# Side-chain replacements in a minibinder against a bacterial DUF2958 protein

Our target was a bacterial protein containing a DUF2958 domain. The site lay mostly on loops, with a few helix and strand residues, and offered a mixture of hydrophobic, polar and charged side chains.

Here is the target sequence: MKLMTQEIRRLLPPLDSPAGQGGDAVAYAKYFTPDSSWSWWAVSFDGEDTFFGLVQGLETELGYFSLAELQSLRGPMGLAVERDLYWRPQPLREIAPDLFRRDPTERNPPGDHPARSPHVPNPT

And here is the starting minibinder, 66 residues long: DDLDPEEEKEEEQEEAVAVIRVFANQVKSGADPDFIVQLLRNYVEKRFGSISFDDALAIFNEFLAQ

In silico complex, binder last:
Amino acid sequence: MKLMTQEIRRLLPPLDSPAGQGGDAVAYAKYFTPDSSWSWWAVSFDGEDTFFGLVQGLETELGYFSLAELQSLRGPMGLAVERDLYWRPQPLREIAPDLFRRDPTERNPPGDHPARSPHVPNPT
Amino acid sequence: DDLDPEEEKEEEQEEAVAVIRVFANQVKSGADPDFIVQLLRNYVEKRFGSISFDDALAIFNEFLAQ
Repeated sequence: MKLMTQEIRRLLPPLDSPAGQGGDAVAYAKYFTPDSSWSWWAVSFDGEDTFFGLVQGLETELGYFSLAELQSLRGPMGLAVERDLYWRPQPLREIAPDLFRRDPTERNPPGDHPARSPHVPNPT
Repeated sequence: DDLDPEEEKEEEQEEAVAVIRVFANQVKSGADPDFIVQLLRNYVEKRFGSISFDDALAIFNEFLAQ
């Protein structure tokens, strides 16, 4: 299954675009593992390999993830990552409302995370 | 070259059948059937009605019987 299409490439803004920032950023692509609980929602792309968006594993966080890593990833039963063919583009606020609500606690502002985490969101 | 919508749906269905076969092979290899049926149900849900659970379960049971 093809994870990056010409259509998705045209829709995704660059990583530094204001359109890819905050809860109003639109996820144009969703990826998921058939044999585990991992999901990815892409709101921006550098045109080559790096997405920015929402990463769901044990927890749901904003982060960077690699197209090449998704293409090579195999779950615990050896199944490849799939692209949700029925995904309707929607803002991150609709996907993860608790992450983007106005919470007075400062422990969870999205801007405090490193721009690139060394932890790869691969369950294996 | 992106596939047209009908070709992409056909590829998606072939991929779904291959995934269901892997789930059935897990049960044949000793995995808990109730756990694997739960994975099958979750997978159908992620597909948003591209395959019904009844059809997926029929395919799953067909592979179990092989």

The binder met this site with two helices and their neighbouring loops. A script chose one replacement at a time, and each mutant was compared with the best design up to that point, which I'll call the parent. Every structure and binding effect I describe was computed, and none was measured.

## E15I

The predicted affinity of the E15I mutant, set against the starting design, came out far ahead. Binder Glu15, in the first helix, had rested against target Met1 and Glu82, bringing like charges together. Isoleucine kept both neighbours, and I infer that an uncharged, hydrophobic side chain suited this spot. Binder Glu11 also gained contact with target Met1, while binder Glu12 now touched and hydrogen-bonded to target Tyr86. This mutant became the parent.

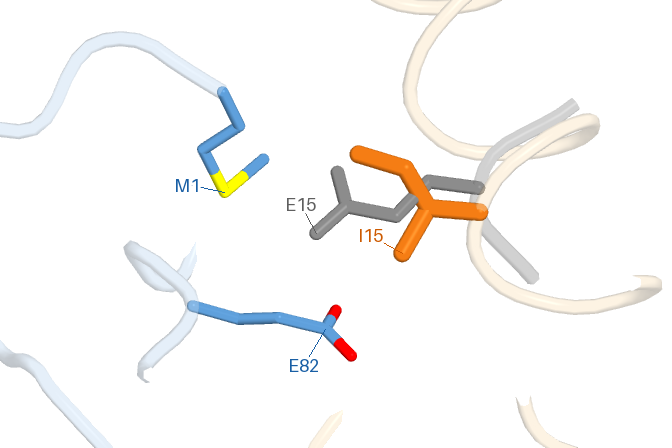
E15I is shown with target Met1 and Glu82, the old side chain in gray, the new one in orange and target residues in blue. Each close-up shows one of several predicted models, with close polar atoms joined by dashes; the discussion ignores those that don't recur across predictions.

## D2N

Introducing D2N into the binder decreased its predicted affinity. In the binder's opening loop, Asp2 had formed a salt bridge with target Lys2, lain against Thr5 and Gln6, and hydrogen-bonded to the Gln6 backbone. Asparagine, similar in shape but neutral, held no lasting contact, so the charge probably anchored this loop. A new hydrogen bond from binder Glu11 to the target's Met1 backbone apparently did not compensate, and the parent stayed.

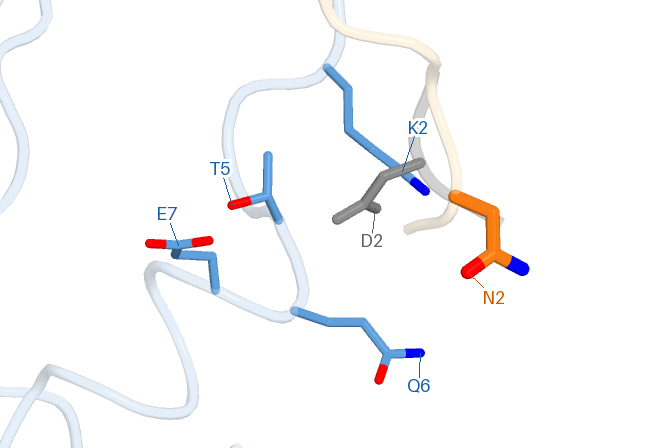
D2N is shown with target Lys2, Thr5, Gln6 and Glu7.

## D1E

The binder with D1E was expected to bind about as avidly as the parent. Its terminal Asp1 had only brushed target Lys2 and Gln6, and the longer glutamate brushed Lys2 alone. There seemed little to lose here, and the replacement was not kept.

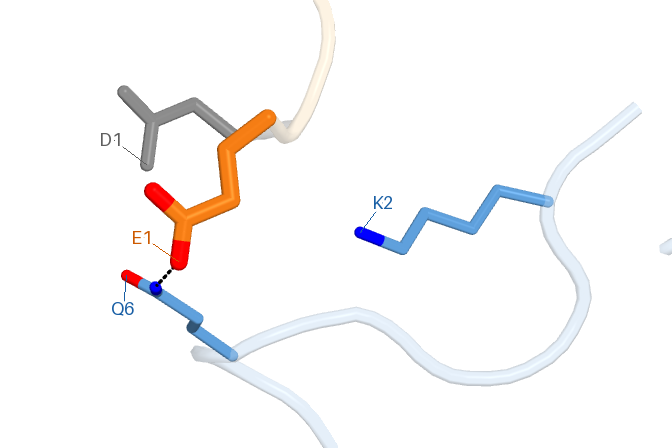
D1E appears with target Lys2 and Gln6.

## I36V

For I36V, computed binding was essentially steady. Ile36, in the binder's second helix, had just grazed target Met77, and the shorter valine made no persistent contact. That graze presumably contributed little, and the parent stood.

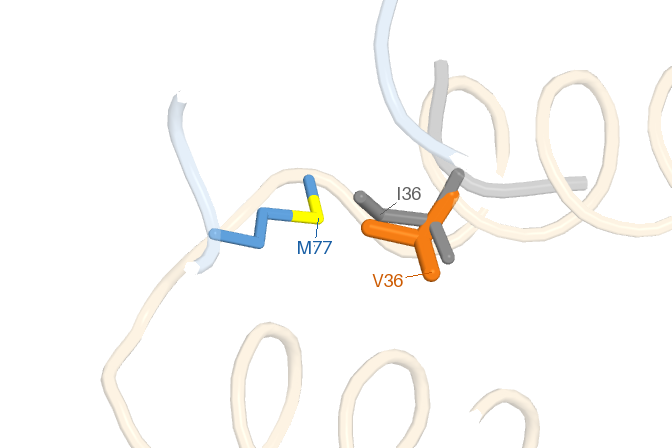
I36V is drawn with target Met77.

## Q26E

With Q26E in place, the model suggested much the same binding. Gln26, in the binder's first helix, had leaned on target Met77, and glutamate did likewise. The two have nearly the same shape, which may have mattered more than charge. Glutamine stayed.

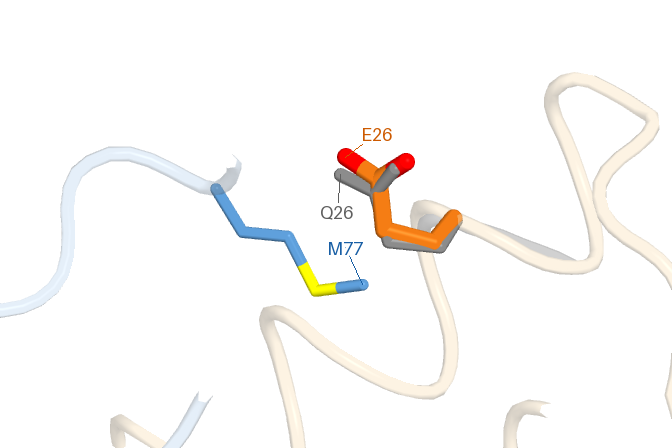
Q26E is shown with target Met77.

## D1T

The binder bearing D1T performed like the parent in the predictions. Threonine removed the side-chain charge and kept a faint touch on target Lys2, losing the one on Gln6. Unlike its neighbour, binder position 1 appeared not to need an acid. The parent was unchanged.

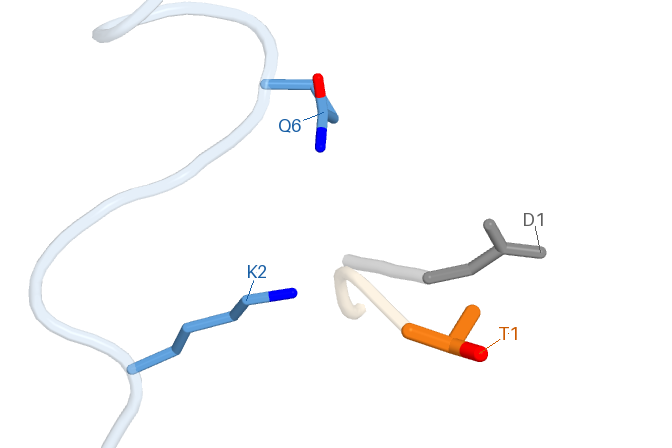
D1T appears with target Lys2 and Gln6.

## I15R

The modelled affinity of the I15R mutant came out far behind the parent's. Arginine still lay against target Met1 and Glu82, but binder Glu11 lost target Met1 and binder Val19 lost target Pro34. You might have expected a positive charge to suit Glu82, yet no salt bridge appeared. With both glutamate and arginine far behind isoleucine, the likelier preference was for a compact hydrophobic group. Ile15 stayed.

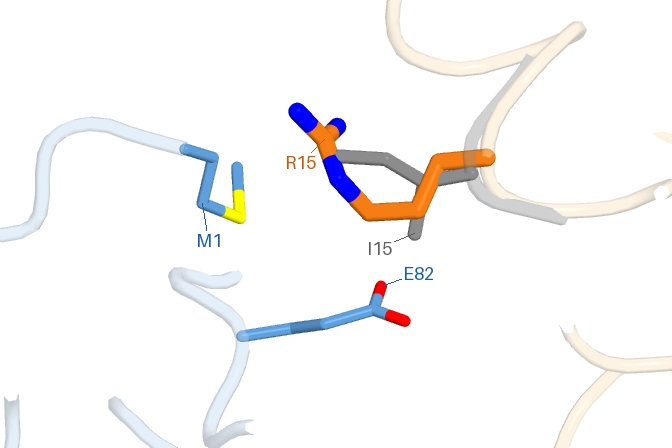
I15R is drawn with target Met1 and Glu82.

## F48S

Introducing F48S increased the binder's predicted affinity. Phe48, in the loop after the binder's second helix, had rested on target Tyr86. Serine kept that contact and added a hydrogen bond to target Asp84, which may explain the gain.

Elsewhere, binder Val22 reached target Met77, binder Arg47 reached target Phe32, and the backbone of binder Lys46 hydrogen-bonded to target Lys30. Binder Glu12 gave up its hydrogen bond to Tyr86. The parent now carried E15I+F48S.

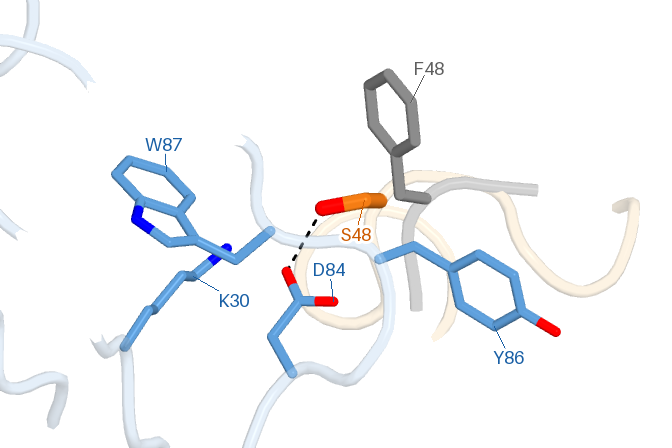
F48S is shown with target Lys30, Asp84, Tyr86 and Trp87.

## E11S

The binder with E11S was expected to bind less avidly than this new parent. Glu11, in its first helix, had lain against target Met1, and serine was probably too short to reach. Binder Glu12 also lost contact with target Tyr86. Remember that a glutamate offers a stretch of hydrocarbon as well as a charge. Glu11 was retained.

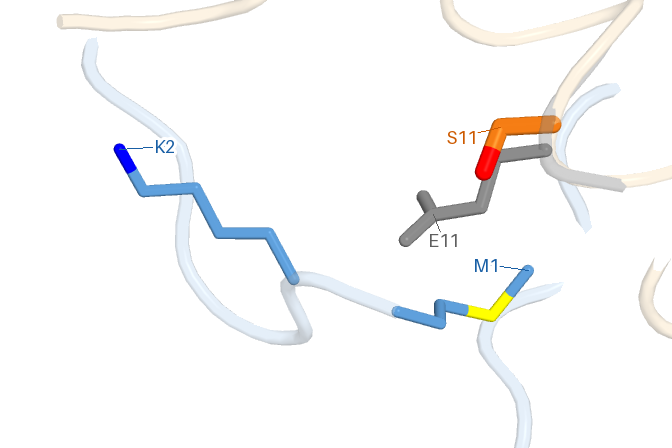
E11S appears with target Met1 and Lys2.

## Q26V

For Q26V, predicted binding held roughly steady. Valine sat against target Met77 as glutamine had, although binder Val22 lost its contact with that methionine. Position 26 thus seemed to accept an amide, an acid or a small hydrophobic group. The parent stood.

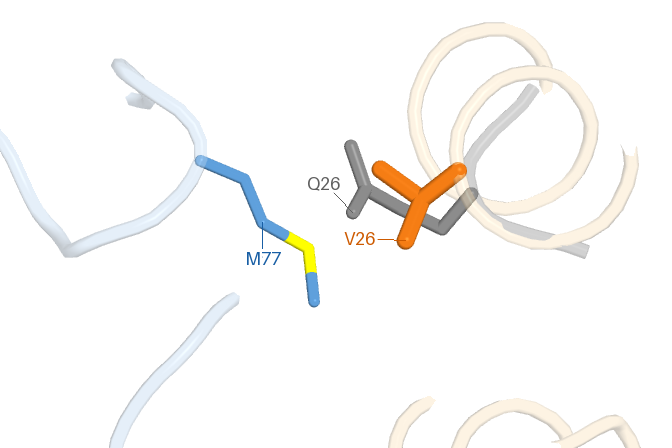
Q26V is drawn with target Met77.

## K46F

With K46F in place, the model pointed to weaker binding. Lys46, in the binder's second helix, had hydrogen-bonded to the backbone of target Thr33 and Ser36. Phenylalanine preserved the contact with target Phe32 and the bond from its own backbone to target Lys30, but its ring could not stand in for lysine's amino group. Losing the bonds to Thr33 and Ser36 was the likely cost, and lysine stayed.

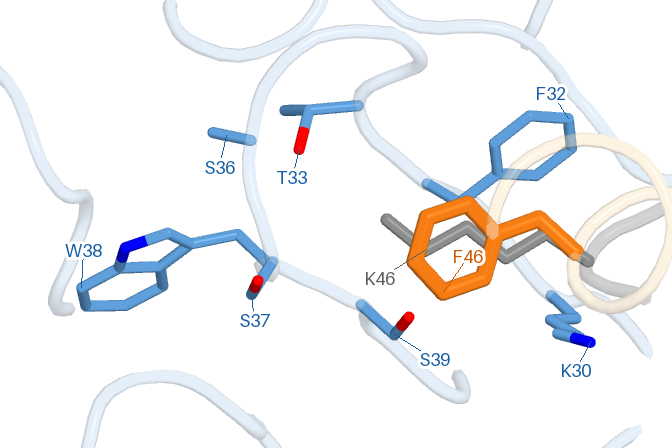
K46F is shown with target Lys30, Phe32, Thr33, Ser36, Ser37, Trp38 and Ser39.

## S50G

The binder bearing S50G was predicted to perform like the parent. Its loop residue Ser50 had rested on target Tyr86, which glycine scarcely reached, and binder Val22 slipped off target Met77. Neither loss appeared to matter much, and the replacement was set aside.

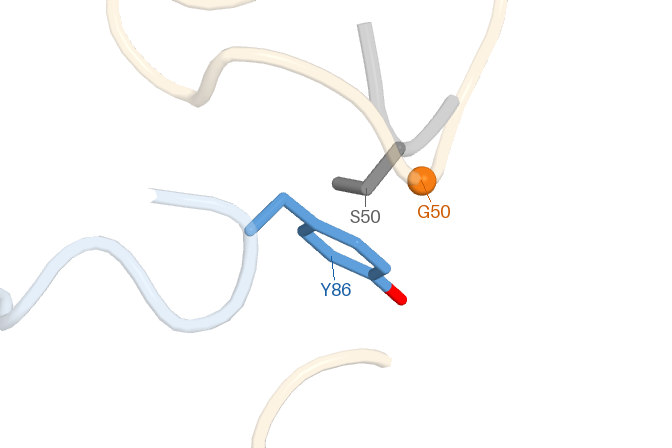
S50G appears with target Tyr86.

## E8H

The computed affinity of the E8H mutant came out behind the parent's. Glu8, in the binder's first helix, had formed a salt bridge with target Arg83 and lain against Leu85. Histidine, usually neutral, only skimmed them, so I suspect the lost charge pair mattered. Binder Asp2 also stopped resting on target Gln6, and binder Glu11 on target Met1. Glu8 stayed.

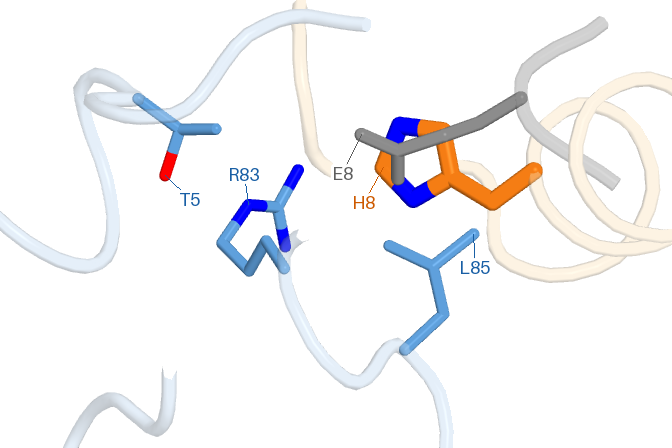
E8H is drawn with target Thr5, Arg83 and Leu85.

## L39I

Introducing L39I left predicted affinity about unchanged. Leu39, in the binder's second helix, had pressed against target Met77, whereas isoleucine only grazed Met77 and Pro34. Binder Phe23 gained target Leu79 while binder Val19 lost Pro34, perhaps an even trade. The parent was kept.

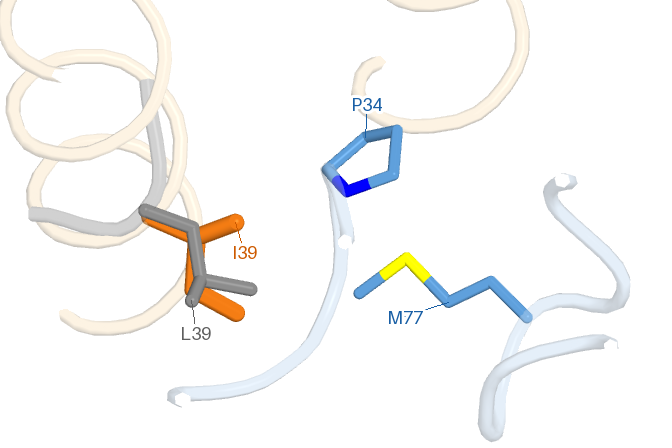
L39I is shown with target Pro34 and Met77.

## S50A

The binder with S50A was expected to bind about as avidly as the parent. Alanine rested on target Tyr86 just as serine had, suggesting that the hydroxyl was dispensable. Notice that binder Arg47 lost its salt bridge to target Glu82 without an evident penalty. Ser50 remained.

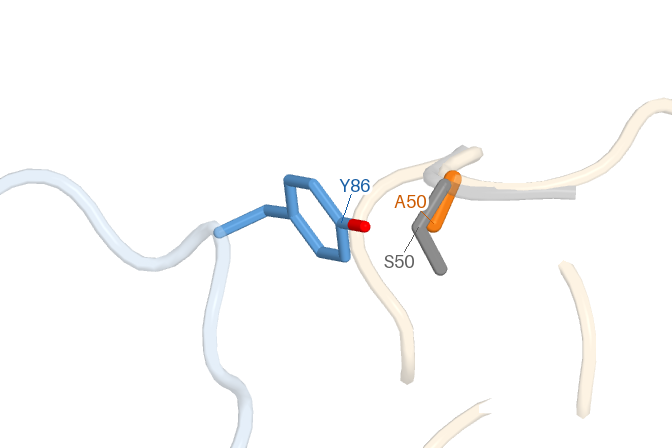
S50A appears with target Tyr86.

## E12M

For E12M, modelled binding stayed about level. Glu12, in the binder's first helix, had lain across target Leu85 and Tyr86, and methionine did the same, while binder Asp2 fitted less closely against target Lys2. Extra hydrophobicity apparently bought nothing here, and the parent stood.

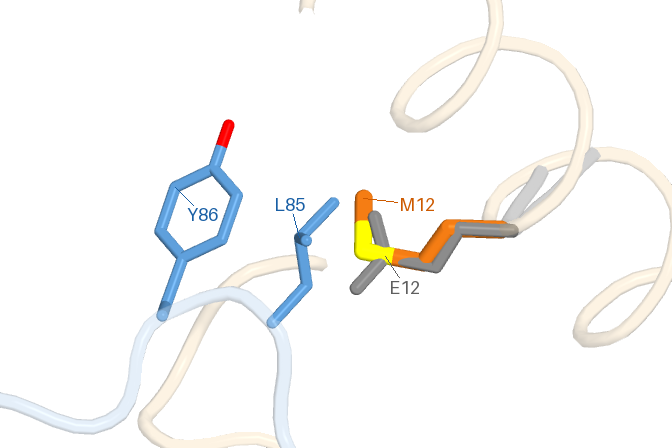
E12M is drawn with target Leu85 and Tyr86.

## K46T

With K46T in place, the prediction was for poorer binding. Threonine still touched target Phe32, but the hydrogen bonds to target Lys30, Thr33 and Ser36 were gone. Binder Val22 also lost target Met77, although binder Glu12 regained its hydrogen bond to target Tyr86. Together with phenylalanine, this suggested that the position needed lysine's combination of reach and hydrogen-bond donation. Lys46 was retained.

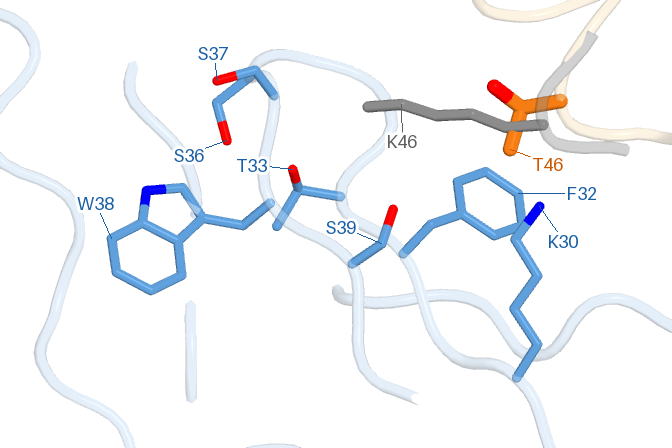
K46T is shown with target Lys30, Phe32, Thr33, Ser36, Ser37, Trp38 and Ser39.

## L39V

The binder bearing L39V performed much like the parent in the calculations. Valine exchanged leucine's firm contact with target Met77 for light touches on Met77 and Pro34. Binder Val19 lost Pro34, but binder Phe23 picked up target Pro34 and Leu79, possibly compensating as it may have with isoleucine. Leucine stayed.

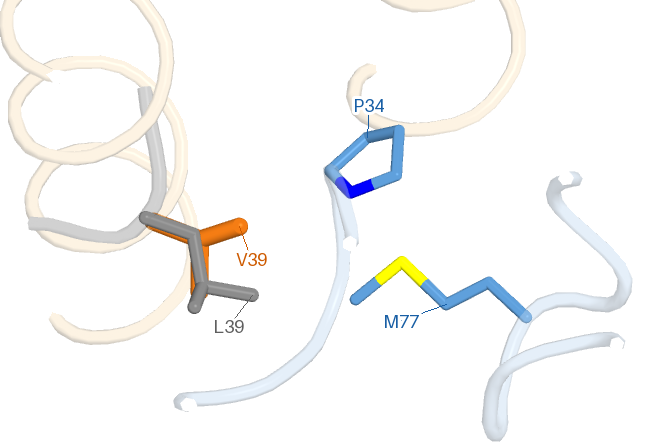
L39V appears with target Pro34 and Met77.

## E45D

The predicted affinity of the E45D mutant, set against the parent, came out about even. Glu45, in the binder's second helix, had made only glancing contact with target Lys30, and so did the shorter aspartate. The position looked peripheral, and the replacement was not carried forward.

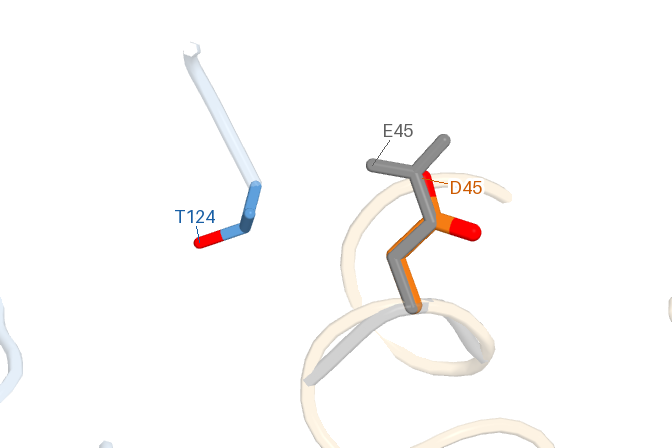
E45D is drawn with target Thr124.

## E15I+F48S and the target's preferences

The best design overall carried E15I+F48S. Its predicted binding was far better than that of the start, and its interface was modelled with confidence.

Here is its sequence: DDLDPEEEKEEEQEIAVAVIRVFANQVKSGADPDFIVQLLRNYVEKRSGSISFDDALAIFNEFLAQ

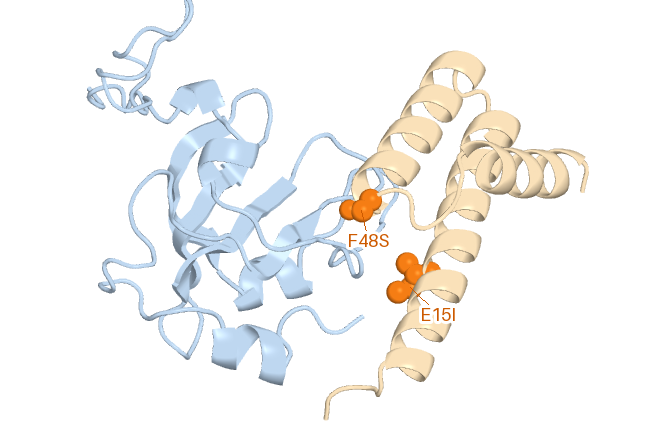
The whole complex is shown with the target in pale blue, the binder in pale orange and the E15I+F48S side chains as orange spheres.

So what did this target want? Along the binder's first helix, the predictions favored hydrophobic isoleucine at position 15, against target Met1 and Glu82, and a side chain at 11 long enough to reach Met1. They favored acids at binder positions 2 and 8, paired with target Lys2 and Arg83. Further along, they favored lysine at 46, donating hydrogen bonds to the target backbone at Thr33 and Ser36, and a small polar serine at 48, bonding to target Asp84.

Binder Val19, Val22 and Phe23 covered the hydrophobic patch formed by target Pro34, Met77 and Leu79, while binder Tyr43 and Arg47 engaged target Phe32 and Glu82. These binder residues were never replaced, so their importance rested on the modelled contacts alone. Binder positions 1, 12, 26, 36, 39, 45 and 50 tolerated what was tried without improving.

What the predictions argued against was a charged side chain at 15, giving up the acid at 2 or 8, shortening 11 to serine, keeping the bulky ring at 48, and trading Lys46 for a side chain that could not make its hydrogen bonds to the target backbone.